Scientist: The target is a phage gp6-like head-tail connector protein from an unclassified Microbacterium, possibly just one domain of it.

Target sequence: MITLADLKAYLDIESTKDDPFIGACAATADALLGAYVGDAVVPEVILERAALEVGAELFIRRATRGANAGQIGTLEGPTFRTARDPLTGVYAMLAPFVGPGVA

Starting minibinder: MSLEEVLNKMPDGYEDYKELGYLLLKVIEKVAKKNPKKGKKLEKYIKEGFEAIMDEDSEKAEEAFTKGAKIIAEELAKQ

Predicted structure:
Amino acid sequence: MITLADLKAYLDIESTKDDPFIGACAATADALLGAYVGDAVVPEVILERAALEVGAELFIRRATRGANAGQIGTLEGPTFRTARDPLTGVYAMLAPFVGPGVA
Amino acid sequence: MSLEEVLNKMPDGYEDYKELGYLLLKVIEKVAKKNPKKGKKLEKYIKEGFEAIMDEDSEKAEEAFTKGAKIIAEELAKQ
């Protein structure tokens, strides 16, 4: 649903140095969203935007060394995350369509 | 050799890739439930992508991941 080029443009990255990792991030983002959404009907533009956000999150984790592992005691919302759930930033965007929020 | 075994063998310095690979294992399992043949093909392409990354062959890795993404889109986005 998104490509290497799509994610690079979203991240504003022009060099090819990180192409293998950015491509892996894009592929992983597509995969995670497909698995989360399942057979729910989500507008394509929403899926693409969510994929860009997830792929960007995966890439940013590498750039910051990704891990905030061991941050304990303080939770200040989505900006403080563990490495375990890269979809955290897109749940609100997807909620109207995928919605465990209605059940 | 399974994708999980390939990921476990990745050397130091590939921890970010291993994290992505473990996430992808969950998706491969979901695709395989819907279509076992497509699941096997997806796992093959994802393995090829990670193997190409370890060989520093970025073009081959991108090609493999692109093929994997097409399978995911076809199997998980259908009605």

How does the binder sit?

Colleague: Every structure and effect here comes from comparing computed models, not from measurement. Binder helices 2 and 4 lie against the target. From helix 2, L20 nestles among target F21, A24, C25, T28 and L58, with Y17, L23, L24 and V27 extending the patch. Binder D16 and E19 form salt bridges with target R62 and R61. Helix 4 runs alongside, reaching target L4 and the stretch from P20 to A35.

Scientist: The first step mutates the binder with Y17F and E19V. Y17 touches target P20 and F21, hydrogen bonding to the F21 backbone, and E19 pairs with target R61. Is predicted binding better, or not?

Colleague: It's worse, with no reliable pose. The mutations remove a hydroxyl and a charge, so lost polar contacts may be responsible, but I can't separate the two.

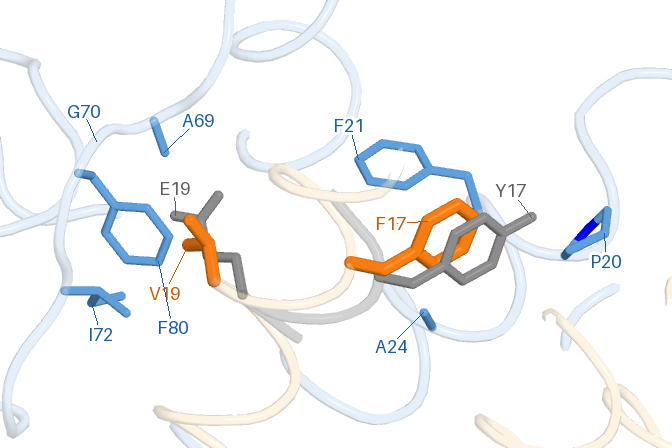
Y17F and E19V with target residues including P20, F21 and A24; old side chains are gray, new ones orange and the target's residues blue. Here and below, any dashes link polar atoms that lie close in one sampled model; the text follows the consensus of the predictions, so the two can differ.

Scientist: Next are Y17G and I72L. Y17 has those same contacts, and I72, on helix 4, rests on target A31. Does predicted binding go down?

Colleague: Yes, sharply, and the binder has no dependable placement. Glycine removes the side chain and tends to loosen helices, though leucine's different shape could also matter.

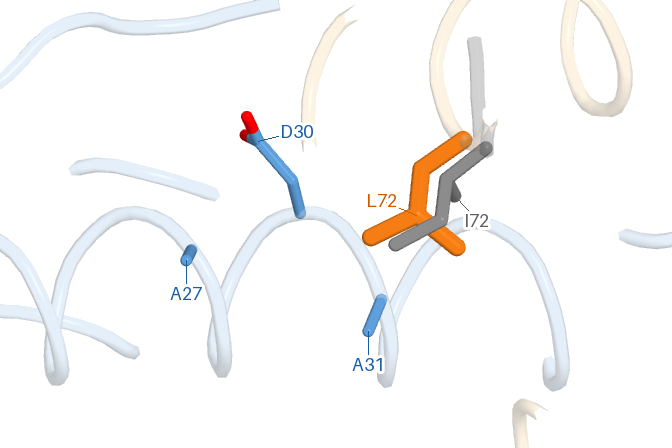
I72L, overlaid on the earlier pose, with target A27, D30 and A31.

Scientist: L76 lies against target G34 and A35, while Q79, at the binder's tail, grazes target D39. What is the expected outcome of L76M with Q79L?

Colleague: Probably unchanged binding. M76 keeps both contacts and adds target G38, while L79 makes no lasting contact. This edge seems tolerant.

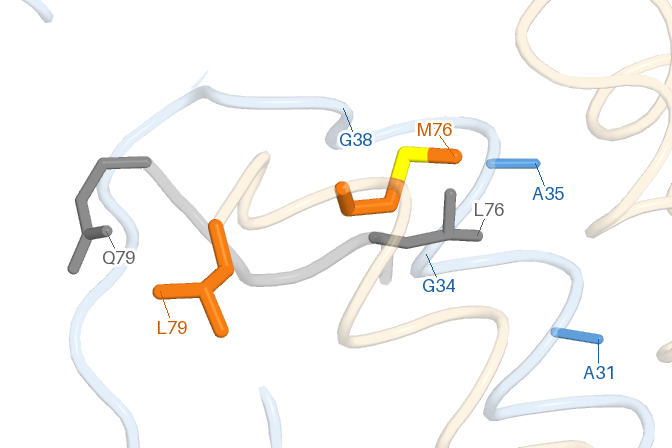
L76M and Q79L with target A31, G34, A35 and G38.

Scientist: D16 touches target F21 and pairs with R62; L23 sits on target T28 and L32. Is predicted binding better after D16H and L23V?

Colleague: No, it's worse, and the pose is uncertain. Histidine gives up the negative charge facing the arginine, and valine has less reach than leucine. Either could cost grip.

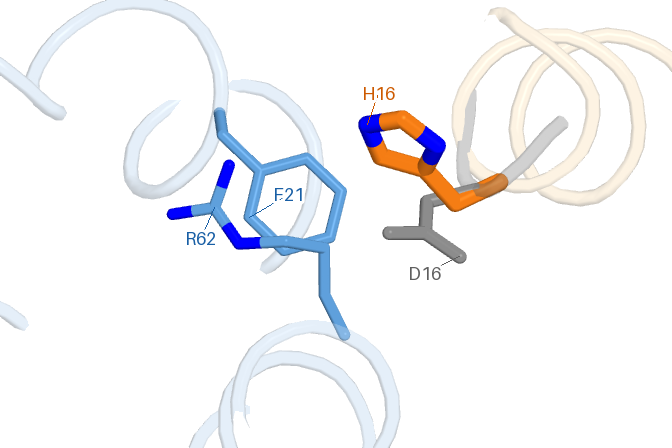
D16H with target F21 and R62.

Scientist: Now L23F, at that same spot, with E62P, where the glutamate touches target L4. Does predicted binding fall?

Colleague: Yes, a long way, leaving no trustworthy pose. Proline probably disrupts helix 4, and a rigid ring may fit poorly at position 23.

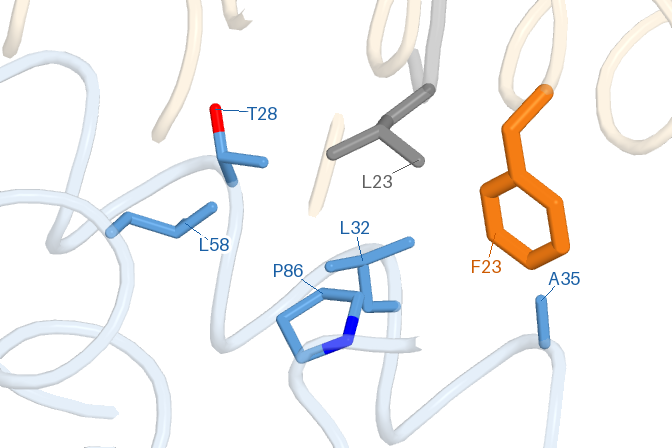
L23F with target T28, L32, A35, L58 and P86.

Scientist: L20 sits in the middle of its patch, and K30, also on helix 2, just brushes target A35. What should we expect from L20W and K30Y?

Colleague: Probably much weaker binding, with no settled pose. I suspect tryptophan is too bulky for the space leucine fills, although K30Y isn't tested alone.

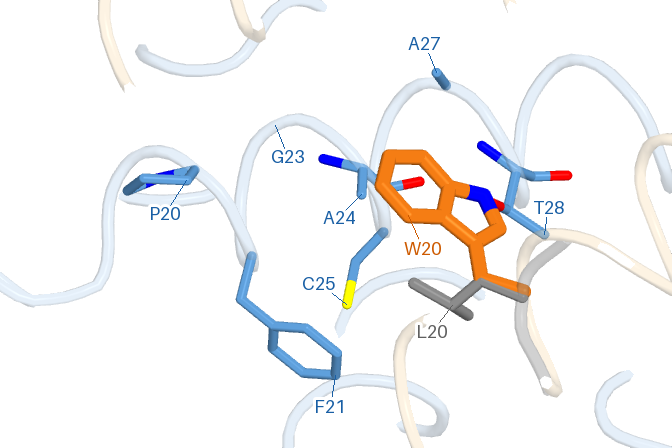
L20W, overlaid on the earlier pose, with target residues including F21, A24, C25 and T28.

Scientist: Y17 lies on target P20 and F21, and F65, from helix 4, covers target A24 and A27. Do Y17E and F65L improve predicted binding?

Colleague: No, it's about unchanged. E17 still touches F21 without the hydrogen bond, and L65 keeps both alanines. Binder D16 gains a salt bridge with target R65, and binder S58 meets target D19, which may compensate.

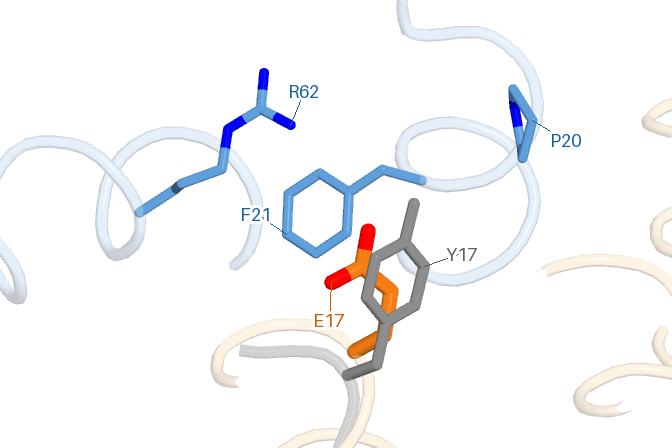
Y17E with target P20, F21 and R62.

Scientist: Take L23M with L76S. The leucines contact target T28 and L32, and target G34 and A35, respectively. Does predicted binding drop?

Colleague: No, it rises, and this becomes the working design. M23 keeps its partners and also reaches target L58 and P86. S76 only skims target G34 and G38, while binder K34 gains a salt bridge with target D39. Methionine's flexible, nonpolar chain plausibly fills the hollow better, though the mutations share the credit.

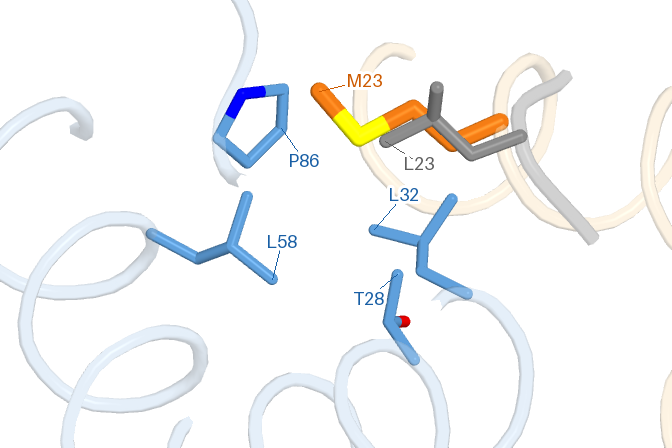
L23M with target T28, L32, L58 and P86.

Scientist: In this working design, E62 touches target L4, and F65 covers target G23, A24 and A27. What's the forecast for E62L with F65L?

Colleague: Probably little change. L62 shifts to target G23, L65 holds the two alanines, and binder S76 hydrogen bonds to the backbone of target G34. Leucine seems enough for this flat surface, but neither mutation is kept.

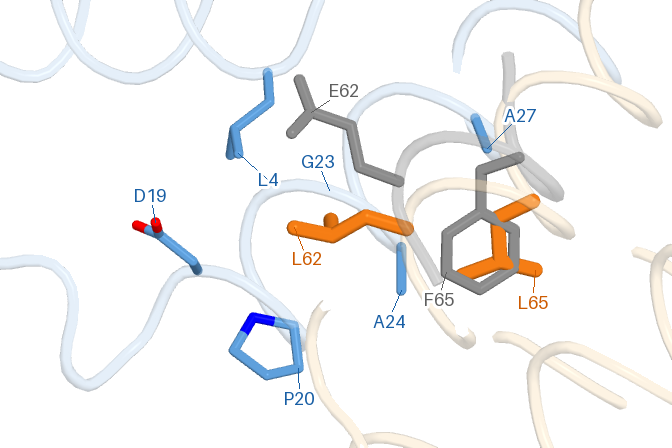
F65L and E62L with target residues including L4, G23, A24 and A27.

Scientist: On helix 4, S58 meets target P20 and I72 meets target A31. Is predicted binding better with S58A and I72V?

Colleague: Not better; about the same. A58 hardly reaches P20, while V72 touches A31 and target G34. Slightly smaller side chains appear acceptable here.

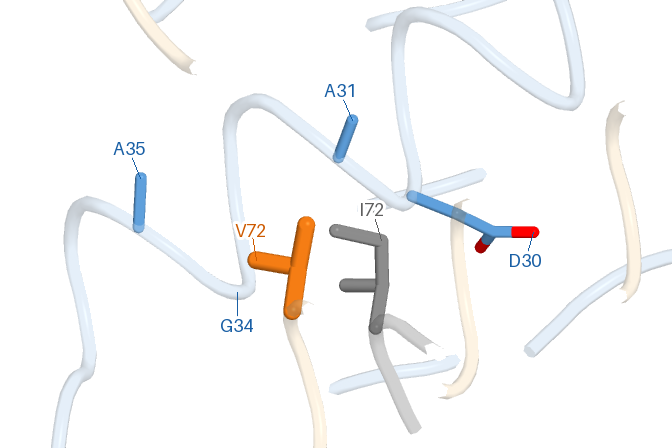
I72V with target D30, A31, G34 and A35.

Scientist: V27 now rests on target A31, L32 and A35, and F65 on target G23, A24 and A27. After V27P and F65T, does predicted binding decline?

Colleague: Yes, it does. P27 keeps only A35, T65 keeps only A27, and binder M23 loses target T28. Proline may distort helix 2, while threonine offers less nonpolar surface.

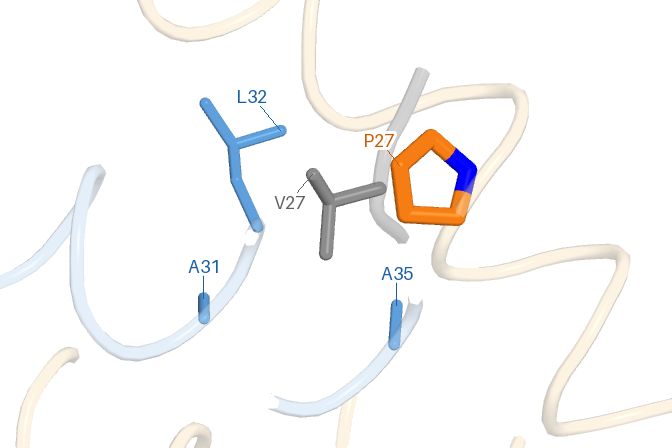
V27P with target A31, L32 and A35.

Scientist: What is expected of Y17F with M23Q? Y17 touches target P20, F21 and A24 and has its hydrogen bond; M23 fills the hollow by target L32, L58 and P86.

Colleague: Probably far weaker binding, without a credible pose. Glutamine puts a polar amide into a greasy site, my main suspect, though the tyrosine hydroxyl goes too.

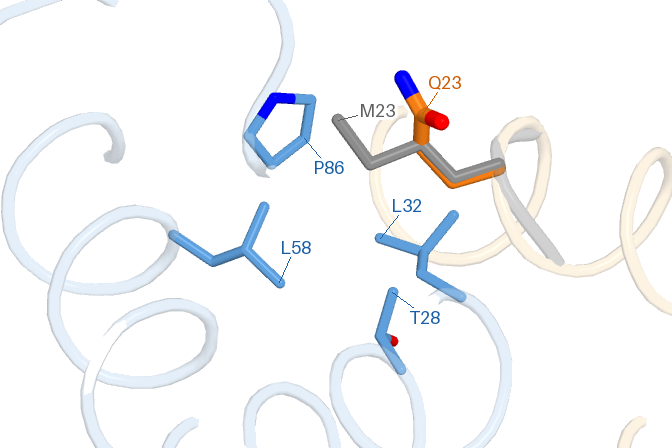
M23Q, overlaid on the earlier pose, with target T28, L32, L58 and P86.

Scientist: Then Y17G, giving up that same ring, with L24D, where the leucine leans on target T28. Is predicted binding better, or not?

Colleague: It's much worse, and no pose is convincing. Aspartate would bury a charge, and both replacements favor helices poorly. Glycine at 17 has now accompanied two large losses, though never alone.

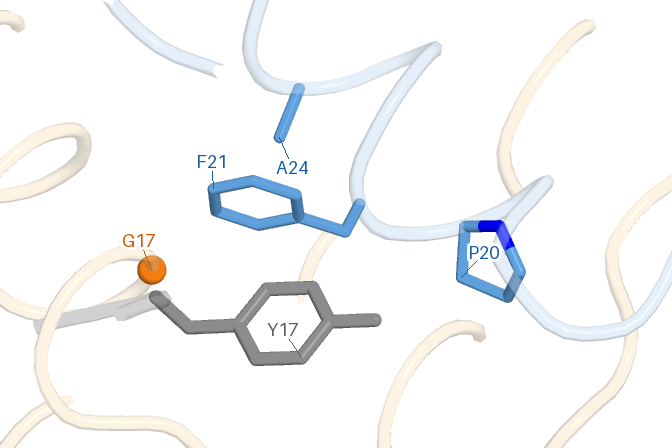
Y17G with target P20, F21 and A24.

Scientist: Y17F comes with S58A this time; both original residues touch target P20. Does predicted binding go down?

Colleague: No, it stays level. F17 retains target P20, F21 and A24, while A58 loses contact. At target D39, binder Q79 gains a contact and K34 loses its bridge. The hydroxyl looks dispensable, which points toward E19V and M23Q in the earlier losses with Y17F.

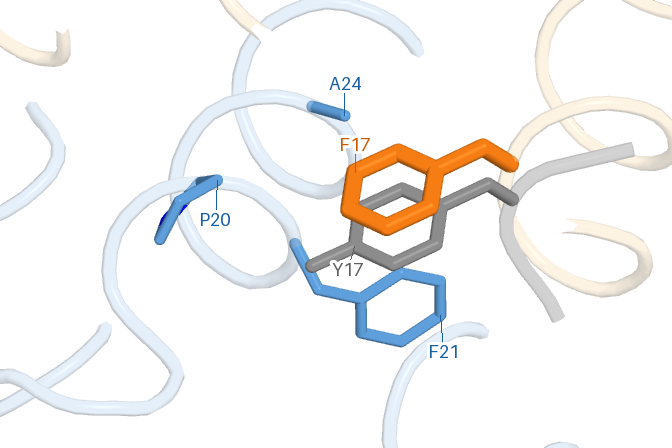
Y17F with target P20, F21 and A24.

Scientist: What's the expected result of S58E, E62L and F65L together? The originals touch target P20, target L4, and target G23, A24 and A27, respectively.

Colleague: Probably unchanged binding. E58 stays on P20, L62 moves to G23, and L65 keeps just A24. This stretch of helix 4 apparently accepts varied side chains.

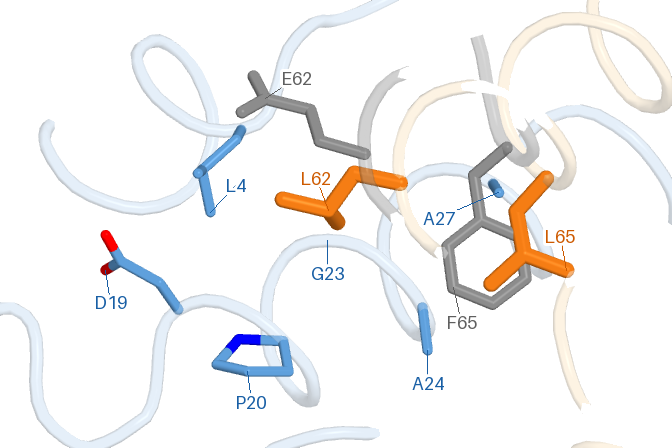
F65L and E62L with target residues including L4, P20, G23 and A24.

Scientist: Now F65L, at the same patch, joins L42A on helix 3, where the leucine has no regular target contact. Is predicted binding better?

Colleague: Better, yes, and both enter the working design. A42 stays off the target, L65 touches target A24, and binder A69 gains target A27. Binder V27 loses target A31 and L32, and the K34 bridge disappears. The contacts don't explain the gain. Earlier combinations with F65L were level, so L42A may help by changing how the binder's helices settle.

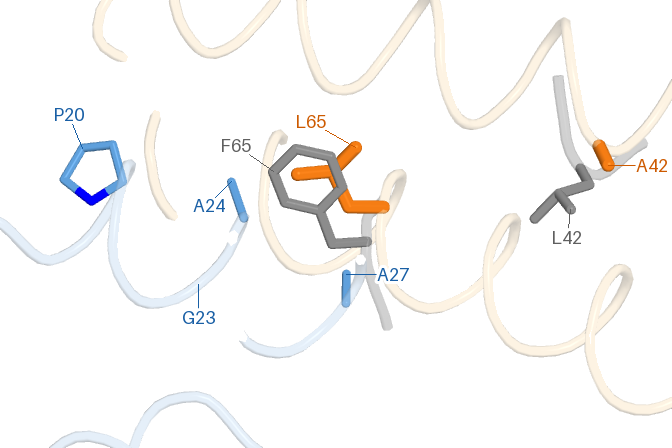
F65L and L42A with target P20, G23, A24 and A27.

Scientist: Consider Y17F with K26Q. Y17 still sits on target P20, F21 and A24, and K26, on helix 2, makes no consistent contact. Does predicted binding slip?

Colleague: No, it holds steady. F17 keeps all three neighbors without the hydrogen bond, and Q26 stays clear of the target. Neither is adopted.

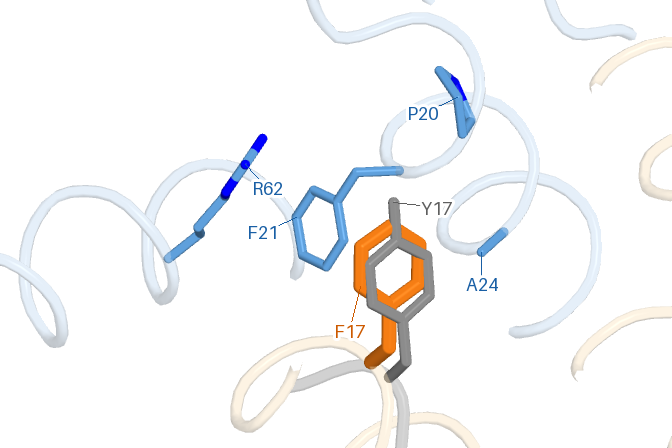
Y17F with target P20, F21, A24 and R62.

Scientist: And the expected outcome of Y17F, S58E and A73V? Y17 is as before, S58 now only grazes target P20, and A73, on helix 4, grazes target G34.

Colleague: Probably improved binding, so all three are kept. F17 holds the same patch, E58 presses on P20 despite the like charge of nearby target D19, and V73 meets target D30. Y17F and S58E have each appeared in level combinations, so valine's extra bulk is a plausible contributor, though it isn't isolated.

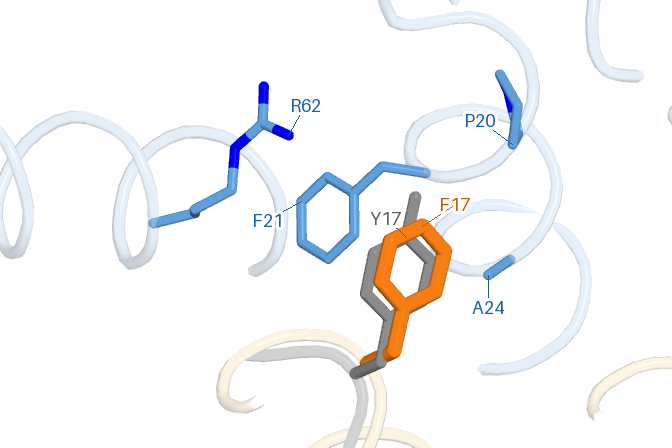
Y17F with target P20, F21, A24 and R62.

Scientist: Which design comes out best overall?

Colleague: That last one, carrying Y17F, L23M, L42A, S58E, F65L, A73V and L76S. It is predicted to bind far better than the start, with a confidently modelled interface.

Final sequence: MSLEEVLNKMPDGYEDFKELGYMLLKVIEKVAKKNPKKGKKAEKYIKEGFEAIMDEDEEKAEEALTKGAKIIVEESAKQ

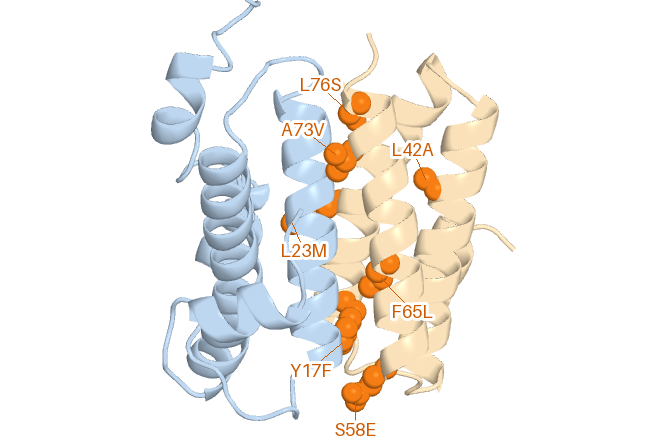
The final complex, with the target pale blue, the binder pale orange and side chains that differ from the start as orange spheres.

Scientist: So what does this target want from a binder?

Colleague: The predictions favor a nonpolar stripe on binder helix 2: leucine at 20 among target F21, A24, C25, T28 and L58, methionine at 23 reaching target L32 and P86, and leucine at 24 and valine at 27 alongside. Either phenylalanine or tyrosine suits position 17, and even glutamate is tolerated in one combination. Acids at 16 and 19 seem worth keeping near the target's arginines; in the final model, E19 pairs with target R65.

Helix 4 is more forgiving, with modest nonpolar side chains at 65, 69, 72 and 73 covering the target's alanine-rich face, and latitude at 58 and 76.

Since mutations always come in combination, the warnings are inferences. The predictions argue against proline in either contact helix, glycine at 17, a bulky ring at 20 or 23, valine at 23, and polar or charged groups at 23 and 24.